# A nanobody against a DUF5067 protein

A phenylalanine sits beside an aspartate on a loop of our target, the DUF5067 domain-containing protein of Eggerthia catenaformis. What should a nanobody offer this loop and the strands nearby? Every structure and outcome here is a computer prediction, untested by experiment.

Target: MKKILLILAILLTVGCSSKDNVKSEETYSLKEYHQIINKIQSGSVTPHKPYFQARLFYSSMNNSYRYDLIIDKPKGTYKNIKCLSYSSYKKDSYHPSLGLFDTKQYSLKSNYIDKGKSYYKGISLSGLVTKKSPLKCYFEYTDDTNQRKHFIFEVNYET

Starting nanobody: QVQLQESGGGLVQAGGSLRLSCAASGRTDSINAMGWFRKAPGKEREFVAAITLGDGTTYYADSVKGRFAFSRDNAKNTVYLQMNSLKPEDTAVYYCVARSVRVDDDGRVHVIVYWGQGTQVTVSS

This is the structural model for those sequences.
């Protein structure tokens, strides 16, 4: 079974075809993307825990803002990360993500960087929005007991 | 930085064909997917088609399936969208997009989506 990356795929949930085996099999990552969006829209925001540092920066553009959401300085081990940054003011028909539409895995571990084992220093998600606002972020990972965990947190922007 | 240059838009009669091109330049080695979105007046921006650059697999919106086809030229970092059997409802500004996942020298993973300026496609009655 082959999973296909659809990075800007909000309309594909409407267009899923059951008669086209290639298309229906290849939308698993898109289904997961929309499930995450639904969880953000309906779920409670975790107040916060010191899992890692999360910082949100805005830069002015013509008729819009670019944001950069930076996740780094992990306080533990977070394996095989899936994350998505969500804004109600997105300019495009998508929400930036990592781990959903990728063939590689991405992990963060306290005081450890090894690109060959997919352990990185941090993650930066960038998006275009019409208005500065706090962002919500979905963060999913495998912990040290090999259990899959997730939480949703909110990040206020730096001024 | 990645720059996207679209071409191939224009005016065509219903039933006709157009071929859109999108050339990527700059730090293109980190691009792992490219696609097309379109914006029609009074409608939200909608997905049209996408290709994964690693394995070349393509996706199409139901409204264009069977009529539109992707191809690519790896030597030029260019993707093409062949649009056949065009209908008036295909009238829109078509935007090329590219998703980049790049690891910098410090070991940070950057996820960035780049957009082209858009190219107008107009399909007359």
């Amino acid at each position: 079974m082959k999973k296909i990356l659809l990075i800007l795929a909000i309309l594909l949930t409407v267009g899923c075809s059951s008669k086209d085996n290639v298309k229906s099999e290849e939308t698993y990552s898109l289904k997961e993307y929309h499930q995450i969006i639904n969880k953000i829209q309906s779920g409670s925001v975790t107040p916060h825990k010191p899992y890692f540092q999360a910082r949100l920066f805005y830069s002015s553009m013509n008729n819009s803002y670019r944001y950069d959401l930076i996740i780094d300085k992990p306080k533990g081990t977070y394996k095989n990360i899936k994350c998505l940054s969500y804004s109600s003011y997105k300019k495009d028909s998508y929400h930036p993500s990592l781990g959903l539409f990728d063939t590689k895995q991405y992990s963060l571990k306290s005081n450890y960087i090894d690109k060959g084992k997919s352990y990185y220093k941090g993650i930066s998600l960038s998006g275009l929005v019409t208005k500065k606002s706090p962002l919500k972020c979905y963060f999913e990972y495998t912990d040290d007991t090999n259990q899959r965990k997730h939480f949703i947190f909110e990040v206020n922007y730096e001024t | 930085q990645v720059q996207l240059q679209e071409s191939g838009g224009g005016l065509v009669q219903a039933g006709g064909s157009l071929r859109l091109s999108c050339a990527a330049s700059g730090r293109t080695d980190s691009i792992n997917a490219m696609g097309w979105f379109r914006k029609a007046p009074g409608k939200e921006r909608e997905f049209v088609a996408a290709i994964t650059l690693g394995d070349g697999t393509t996706y199409y919106a139901d409204s264009v399936k069977g009529r539109f086809a992707f191809s690519r030229d790896n030597a030029k970092n260019t993707v093409y969208l062949q649009m056949n059997s065009l209908k008036p409802e295909d009238t829109a500004v078509y935007y090329c997009v590219a998703r980049s996942v790049r690891v910098d020298d410090d070991g940070r993973v950057h996820v960035i989506v780049y957009w082209g300026q858009g190219t107008q496609v107009t399909v007359s009655s």

Numbering is sequential along each chain, with no antibody scheme. Each variant alters the reference, our best design so far. Substituted residues are the binder's, and the partners they touch are the target's.

## 1. Y59F and V101Q

Problem: Tyr59 in CDR2 hydrogen-bonds to target Glu26, and Val101 in CDR3 rests against target Tyr106. My colleague thinks Y59F with V101Q weakens binding. Do you agree?

Solution: Yes, predicted binding falls. Gln101 hydrogen-bonds to target Tyr106, but Phe59 finds no lasting partner and the binder shifts. Either substitution could be responsible.

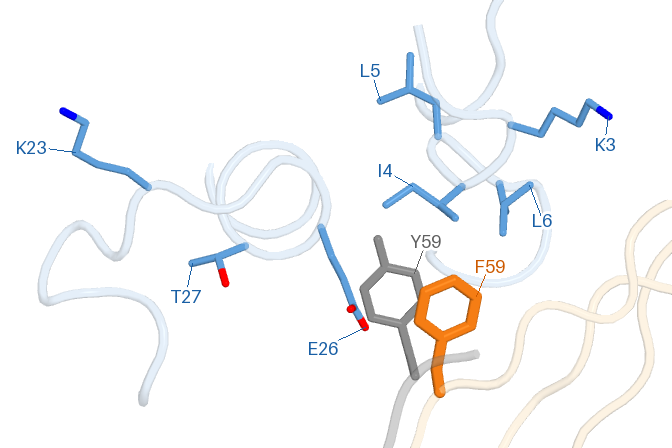
Y59F near target Glu26, with the old side chain gray, the new orange and target residues blue. Only one of the repeated predictions is pictured each time, with dashes for its possible hydrogen bonds; the discussion ignores those that don't recur across predictions.

## 2. R108M

Problem: Arg108 in CDR3 forms a salt bridge with target Asp72 but lies near Arg55 and Lys121. What happens if I introduce R108M?

Solution: Predicted binding increases, and this becomes the reference. Met108 lies against target Lys121, Gly122 and Ile123. Nonpolar contact and relief from like charges probably outweigh the lost salt bridge.

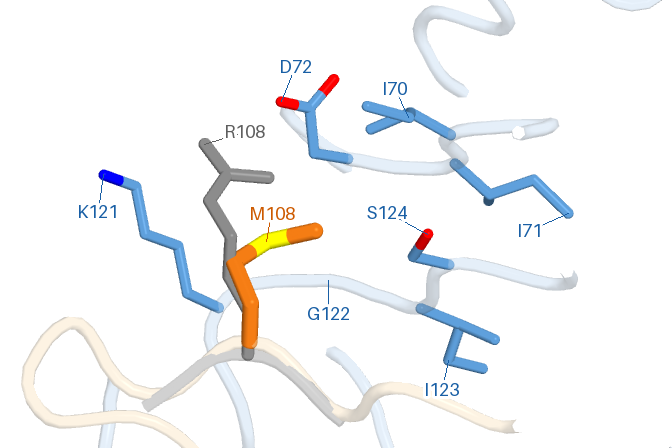
R108M among target Asp72, Lys121 and Ile123.

## 3. T52V and M108Y

Problem: Thr52 in CDR2 has no regular partner, while Met108 touches target Lys121 through Ile123. Would skipping T52V with M108Y mean missing a better binder?

Solution: No, modelled binding is about the same, so the reference stands. Val52 grazes target Phe101, and Tyr108 reaches Ile70 and hydrogen-bonds to Asp72. Position 108 apparently has room for a ring.

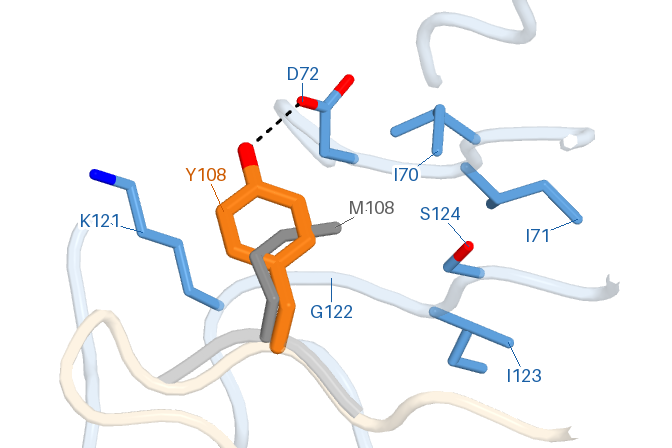
M108Y beside target Ile70 and Asp72.

## 4. Y59F and R99T

Problem: Tyr59 now touches target Glu26 and Leu30. Arg99 in CDR3 bonds to the Ser97 backbone and pairs with Asp102. Is Y59F with R99T a step backward, as my colleague suspects?

Solution: Yes, computed binding declines. Phe59 meets target Glu26 and Ser29, while Thr99 merely brushes Tyr94. Threonine may be too short to bond to the loop, though its effect is not isolated.

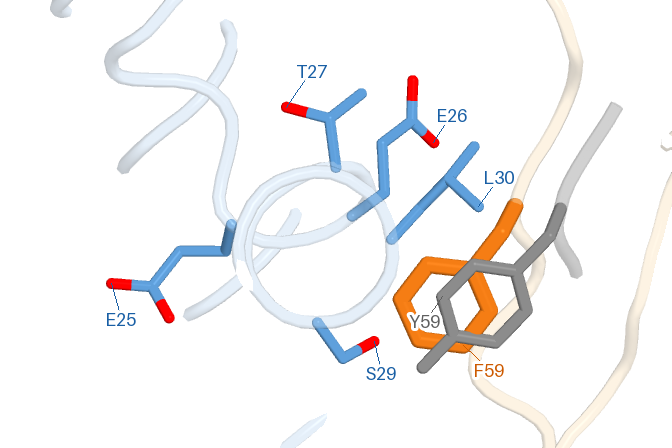
Y59F near target Glu26, Ser29 and Leu30.

## 5. D106K and M108Q

Problem: Asp106 in CDR3 skims target Ile113 and Lys121, and Met108 lies along Lys121 through Ile123. What do D106K and M108Q do to binding?

Solution: Predicted binding drops sharply. The binder cannot be placed reliably, so contacts offer no explanation.

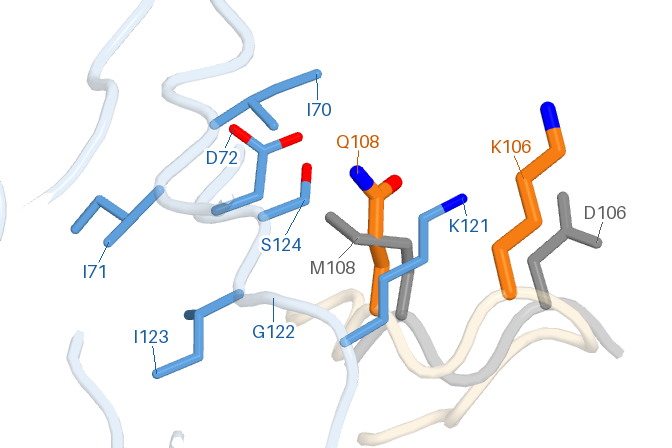
M108Q and D106K laid onto the reference pose, near target Asp72 and Lys121.

## 6. D106W and V109F

Problem: Asp106 makes only glancing contact, whereas Val109 in CDR3 nestles among target Leu98, Tyr106, Tyr120 and Ile123. Would dropping D106W with V109F cost us an improvement?

Solution: No, expected binding is far weaker. Trp106 grazes target Lys121 and Phe109 keeps its backbone bonds, but binder Val103 and Asp104 lose target Lys115. Added bulk at either position may displace CDR3.

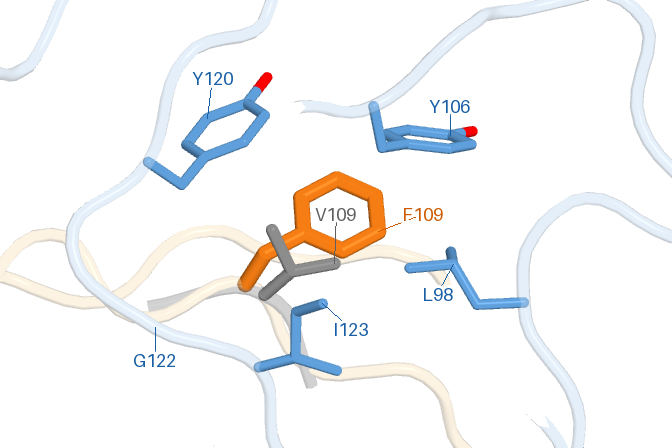
V109F among target Leu98, Tyr106 and Tyr120.

## 7. N32F and T58A

Problem: Asn32 in CDR1 hydrogen-bonds to target Asp102, and Thr58 in CDR2 has no consistent contact. My colleague expects N32F with T58A to bind more poorly. Your opinion?

Solution: The prediction agrees, by a wide margin. Phe32 leans on target Phe101, and Ala58 stays unengaged. Losing the hydrogen bond to Asp102 is a plausible cause.

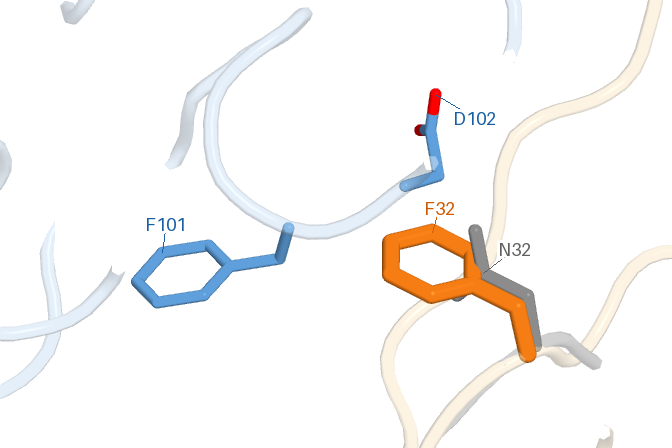
N32F beside target Phe101 and Asp102.

## 8. A33N and R99K

Problem: Ala33 in CDR1 lacks a stable partner, and Arg99 holds target Ser97 and Asp102. Suppose I introduce A33N and R99K. What follows?

Solution: Modelled binding strengthens, and both substitutions enter the reference. Asn33 hydrogen-bonds to the target backbone at Phe101, as binder Thr52 now does. Lys99 bonds to the backbone at Ser97 and Leu100 and touches Tyr94. Together, these bonds seem to more than repay the lost salt bridge.

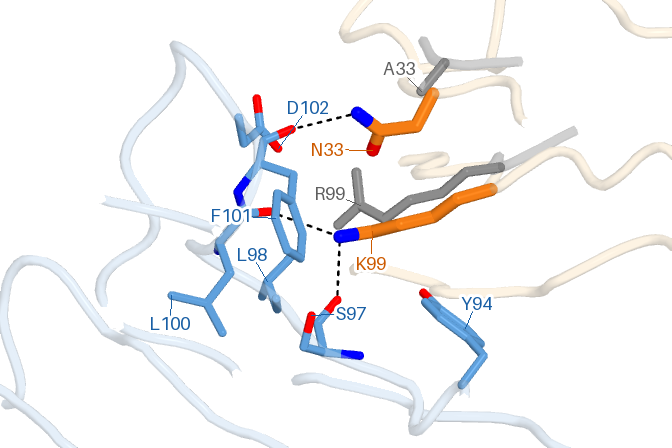
R99K and A33N along target Ser97, Leu100 and Phe101.

## 9. V113G

Problem: Val113 in CDR3 sits against target Tyr94. If I leave V113G out, do I overlook a stronger binder?

Solution: No, predicted binding decreases. Gly113 only skims target Ser126. Without a side chain, it presumably gives up useful hydrophobic contact with Tyr94.

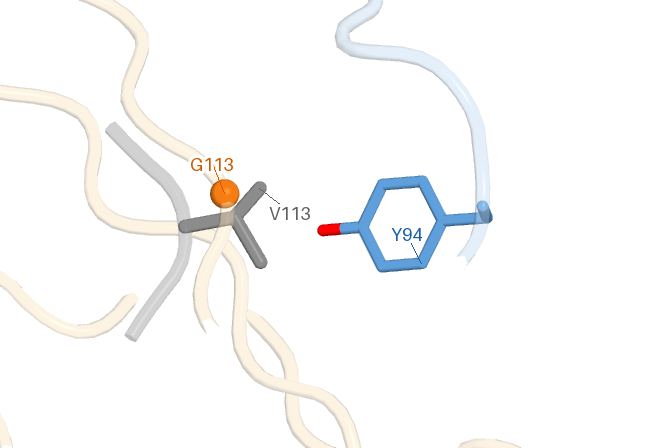
V113G beside target Tyr94.

## 10. Y59I

Problem: Tyr59 now contacts target Ser29 and Phe101. Does Y59I weaken binding, as my colleague believes?

Solution: No, computed binding is comparable, and the reference keeps tyrosine. Ile59 touches target Leu30 and Phe101, suggesting that a nonpolar side chain can replace the ring and its hydroxyl.

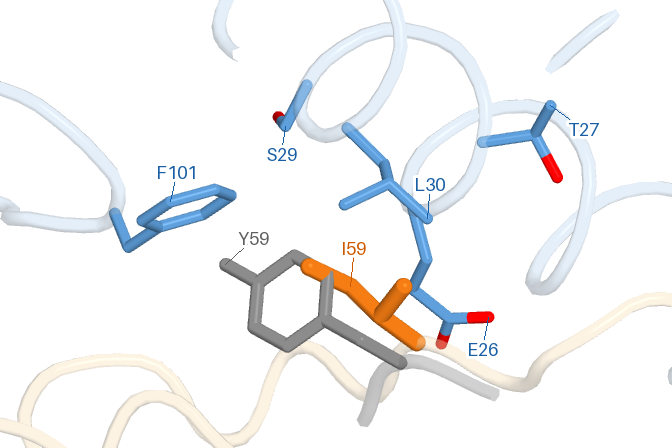
Y59I near target Ser29, Leu30 and Phe101.

## 11. D104S

Problem: Asp104 in CDR3 hydrogen-bonds through its backbone to target Lys115. How does binding respond to D104S?

Solution: Predicted binding stays put, as does the reference. Ser104 makes the same backbone bond, which probably explains the tolerance.

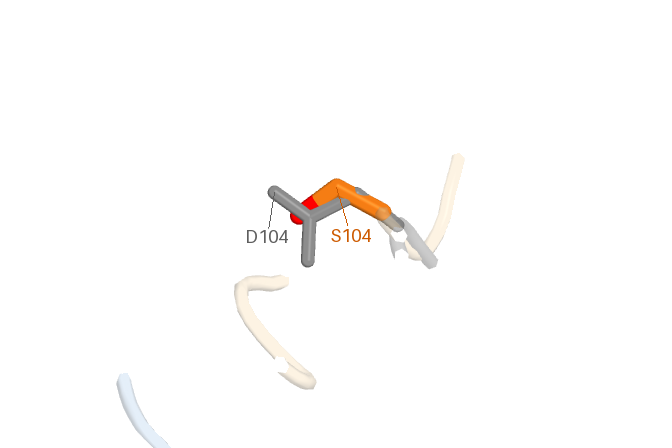
D104S, with no target residue near enough to draw.

## 12. Y59D and G107N

Problem: Tyr59 touches target Ser29 and Phe101, and Gly107 in CDR3 pairs backbone to backbone with Lys121. Would discarding Y59D with G107N forfeit a gain?

Solution: No, modelled binding declines. Asp59 scarcely reaches target Leu30 and Phe101. Asn107 keeps the backbone bond and meets target Ile113 and Lys115, while binder Asp104 loses its bond to Lys115. Charge beside nonpolar residues, or crowding in CDR3, could be responsible.

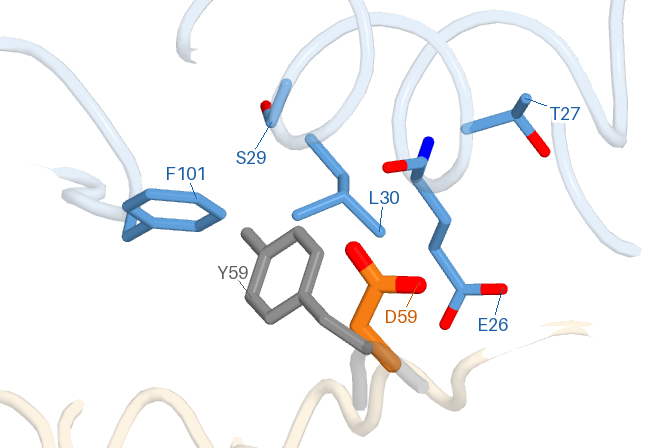
Y59D near target Leu30 and Phe101.

## 13. M108L and I112V

Problem: Met108 covers target Lys121 through Ile123, and Ile112 in CDR3 brushes Arg66 and Ser126. My colleague bets that M108L with I112V binds worse. Would you?

Solution: Predicted binding is similar, and the reference stands. Leu108 lies along target Gly122 through Ser124, and Val112 keeps the same light contacts. Both preserve nonpolar character, which may suffice.

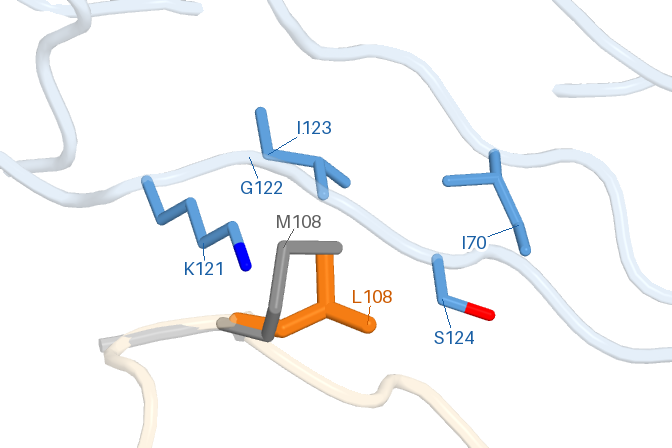
M108L along target Gly122, Ile123 and Ser124.

## 14. D106Y and V113I

Problem: Asp106 grazes target Ile113 and Lys121, and Val113 rests on Tyr94. What should we expect from D106Y with V113I?

Solution: Computed binding improves, and both join the reference. Binder Tyr106 still makes only faint contact, while binder Ile113 spans target Tyr94 and Pro96. The extra nonpolar reach may help, but neither substitution is tested alone.

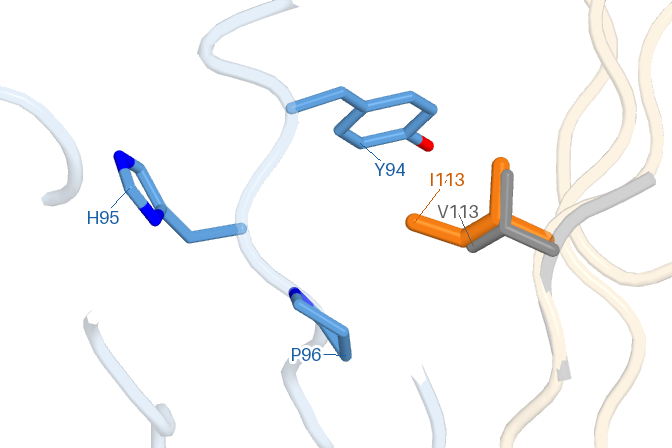
V113I beside target Tyr94 and Pro96.

## 15. V101D and Y106R

Problem: Val101 touches target Leu98 and Tyr106, while the binder's own Tyr106 skims target Ile113 and Lys121. Would omitting V101D with Y106R lose us a better binder?

Solution: No, predicted binding falls steeply. Asp101 hydrogen-bonds to target Tyr106 but leaves Leu98, and Arg106 brushes Lys121. Burying a carboxylate may be costly, as may bringing positive charges together.

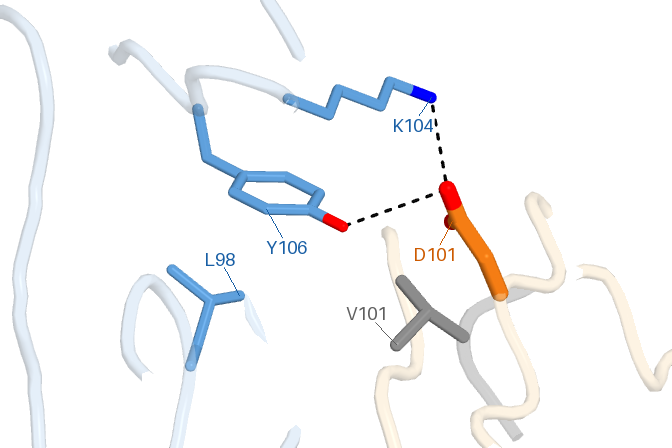
V101D near target Leu98 and Tyr106.

## 16. N32F and Y59F

Problem: Asn32 bonds to target Asp102, and Tyr59 contacts Ser29 and Phe101. Is my colleague justified in expecting weaker binding from N32F with Y59F?

Solution: Yes, modelled binding is much weaker. Phe32 meets target Asp102 without a hydrogen bond, Phe59 touches Glu26 and Phe101, and binder Asn33 loses its bond to Phe101. Both N32F variants fare badly, suggesting, without proving, that position 32 needs a polar group.

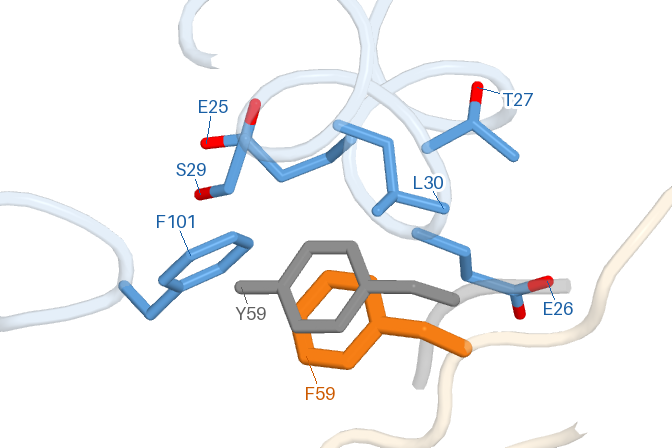
Y59F near target Glu26 and Phe101.

## 17. I112F

Problem: Ile112 lightly touches target Arg66 and Ser126. What happens with I112F?

Solution: Predicted binding decreases, although Phe112 presses more fully against both residues. The contacts do not explain the loss.

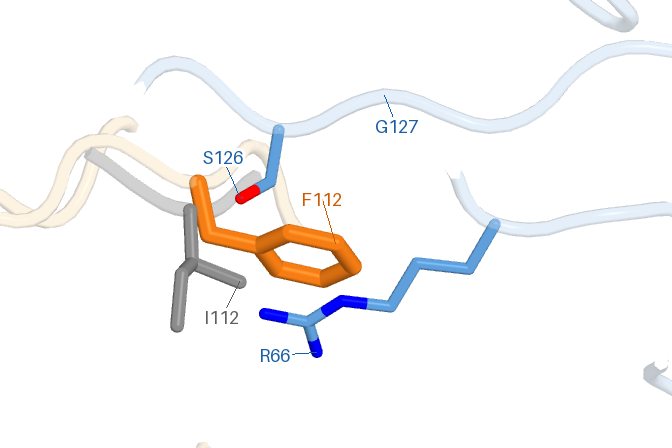
I112F beside target Arg66 and Ser126.

## What does this target want?

The best design is variant 14, carrying A33N, R99K, D106Y, R108M and V113I. It is predicted to bind far better than the start, with a confidently modelled interface.

Final nanobody: QVQLQESGGGLVQAGGSLRLSCAASGRTDSINNMGWFRKAPGKEREFVAAITLGDGTTYYADSVKGRFAFSRDNAKNTVYLQMNSLKPEDTAVYYCVAKSVRVDDYGMVHVIIYWGQGTQVTVSS

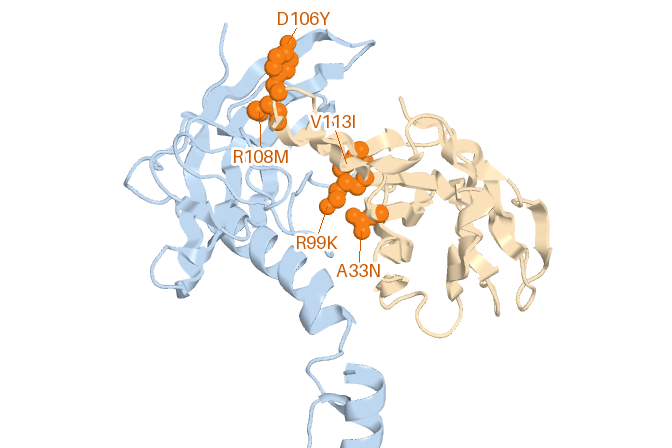
The final complex, with the target pale blue, the binder pale orange and substituted side chains as orange spheres.

The predictions favor a CDR3 whose Gly107, Val109 and Val111 pair backbone to backbone with target Lys121, Gly122, Ser124 and Ser126. Around that pairing they favor nonpolar binder side chains: valines at 101 and 109 against target Leu98 and Tyr106, methionine or a similarly substantial uncharged residue at 108, and isoleucine at 113 against target Tyr94 and Pro96.

The target's Phe101 loop appears to want hydrogen bonds, supplied by binder Asn32, Asn33, Thr52 and Lys99, with tyrosine or isoleucine at binder position 59 against its ring.

In the binder, the predictions disfavor arginine at 108, phenylalanine at 112 and glycine at 113. Paired substitutions also caution, less certainly, against phenylalanine at 32 or 109, threonine at 99 and polar side chains at 101.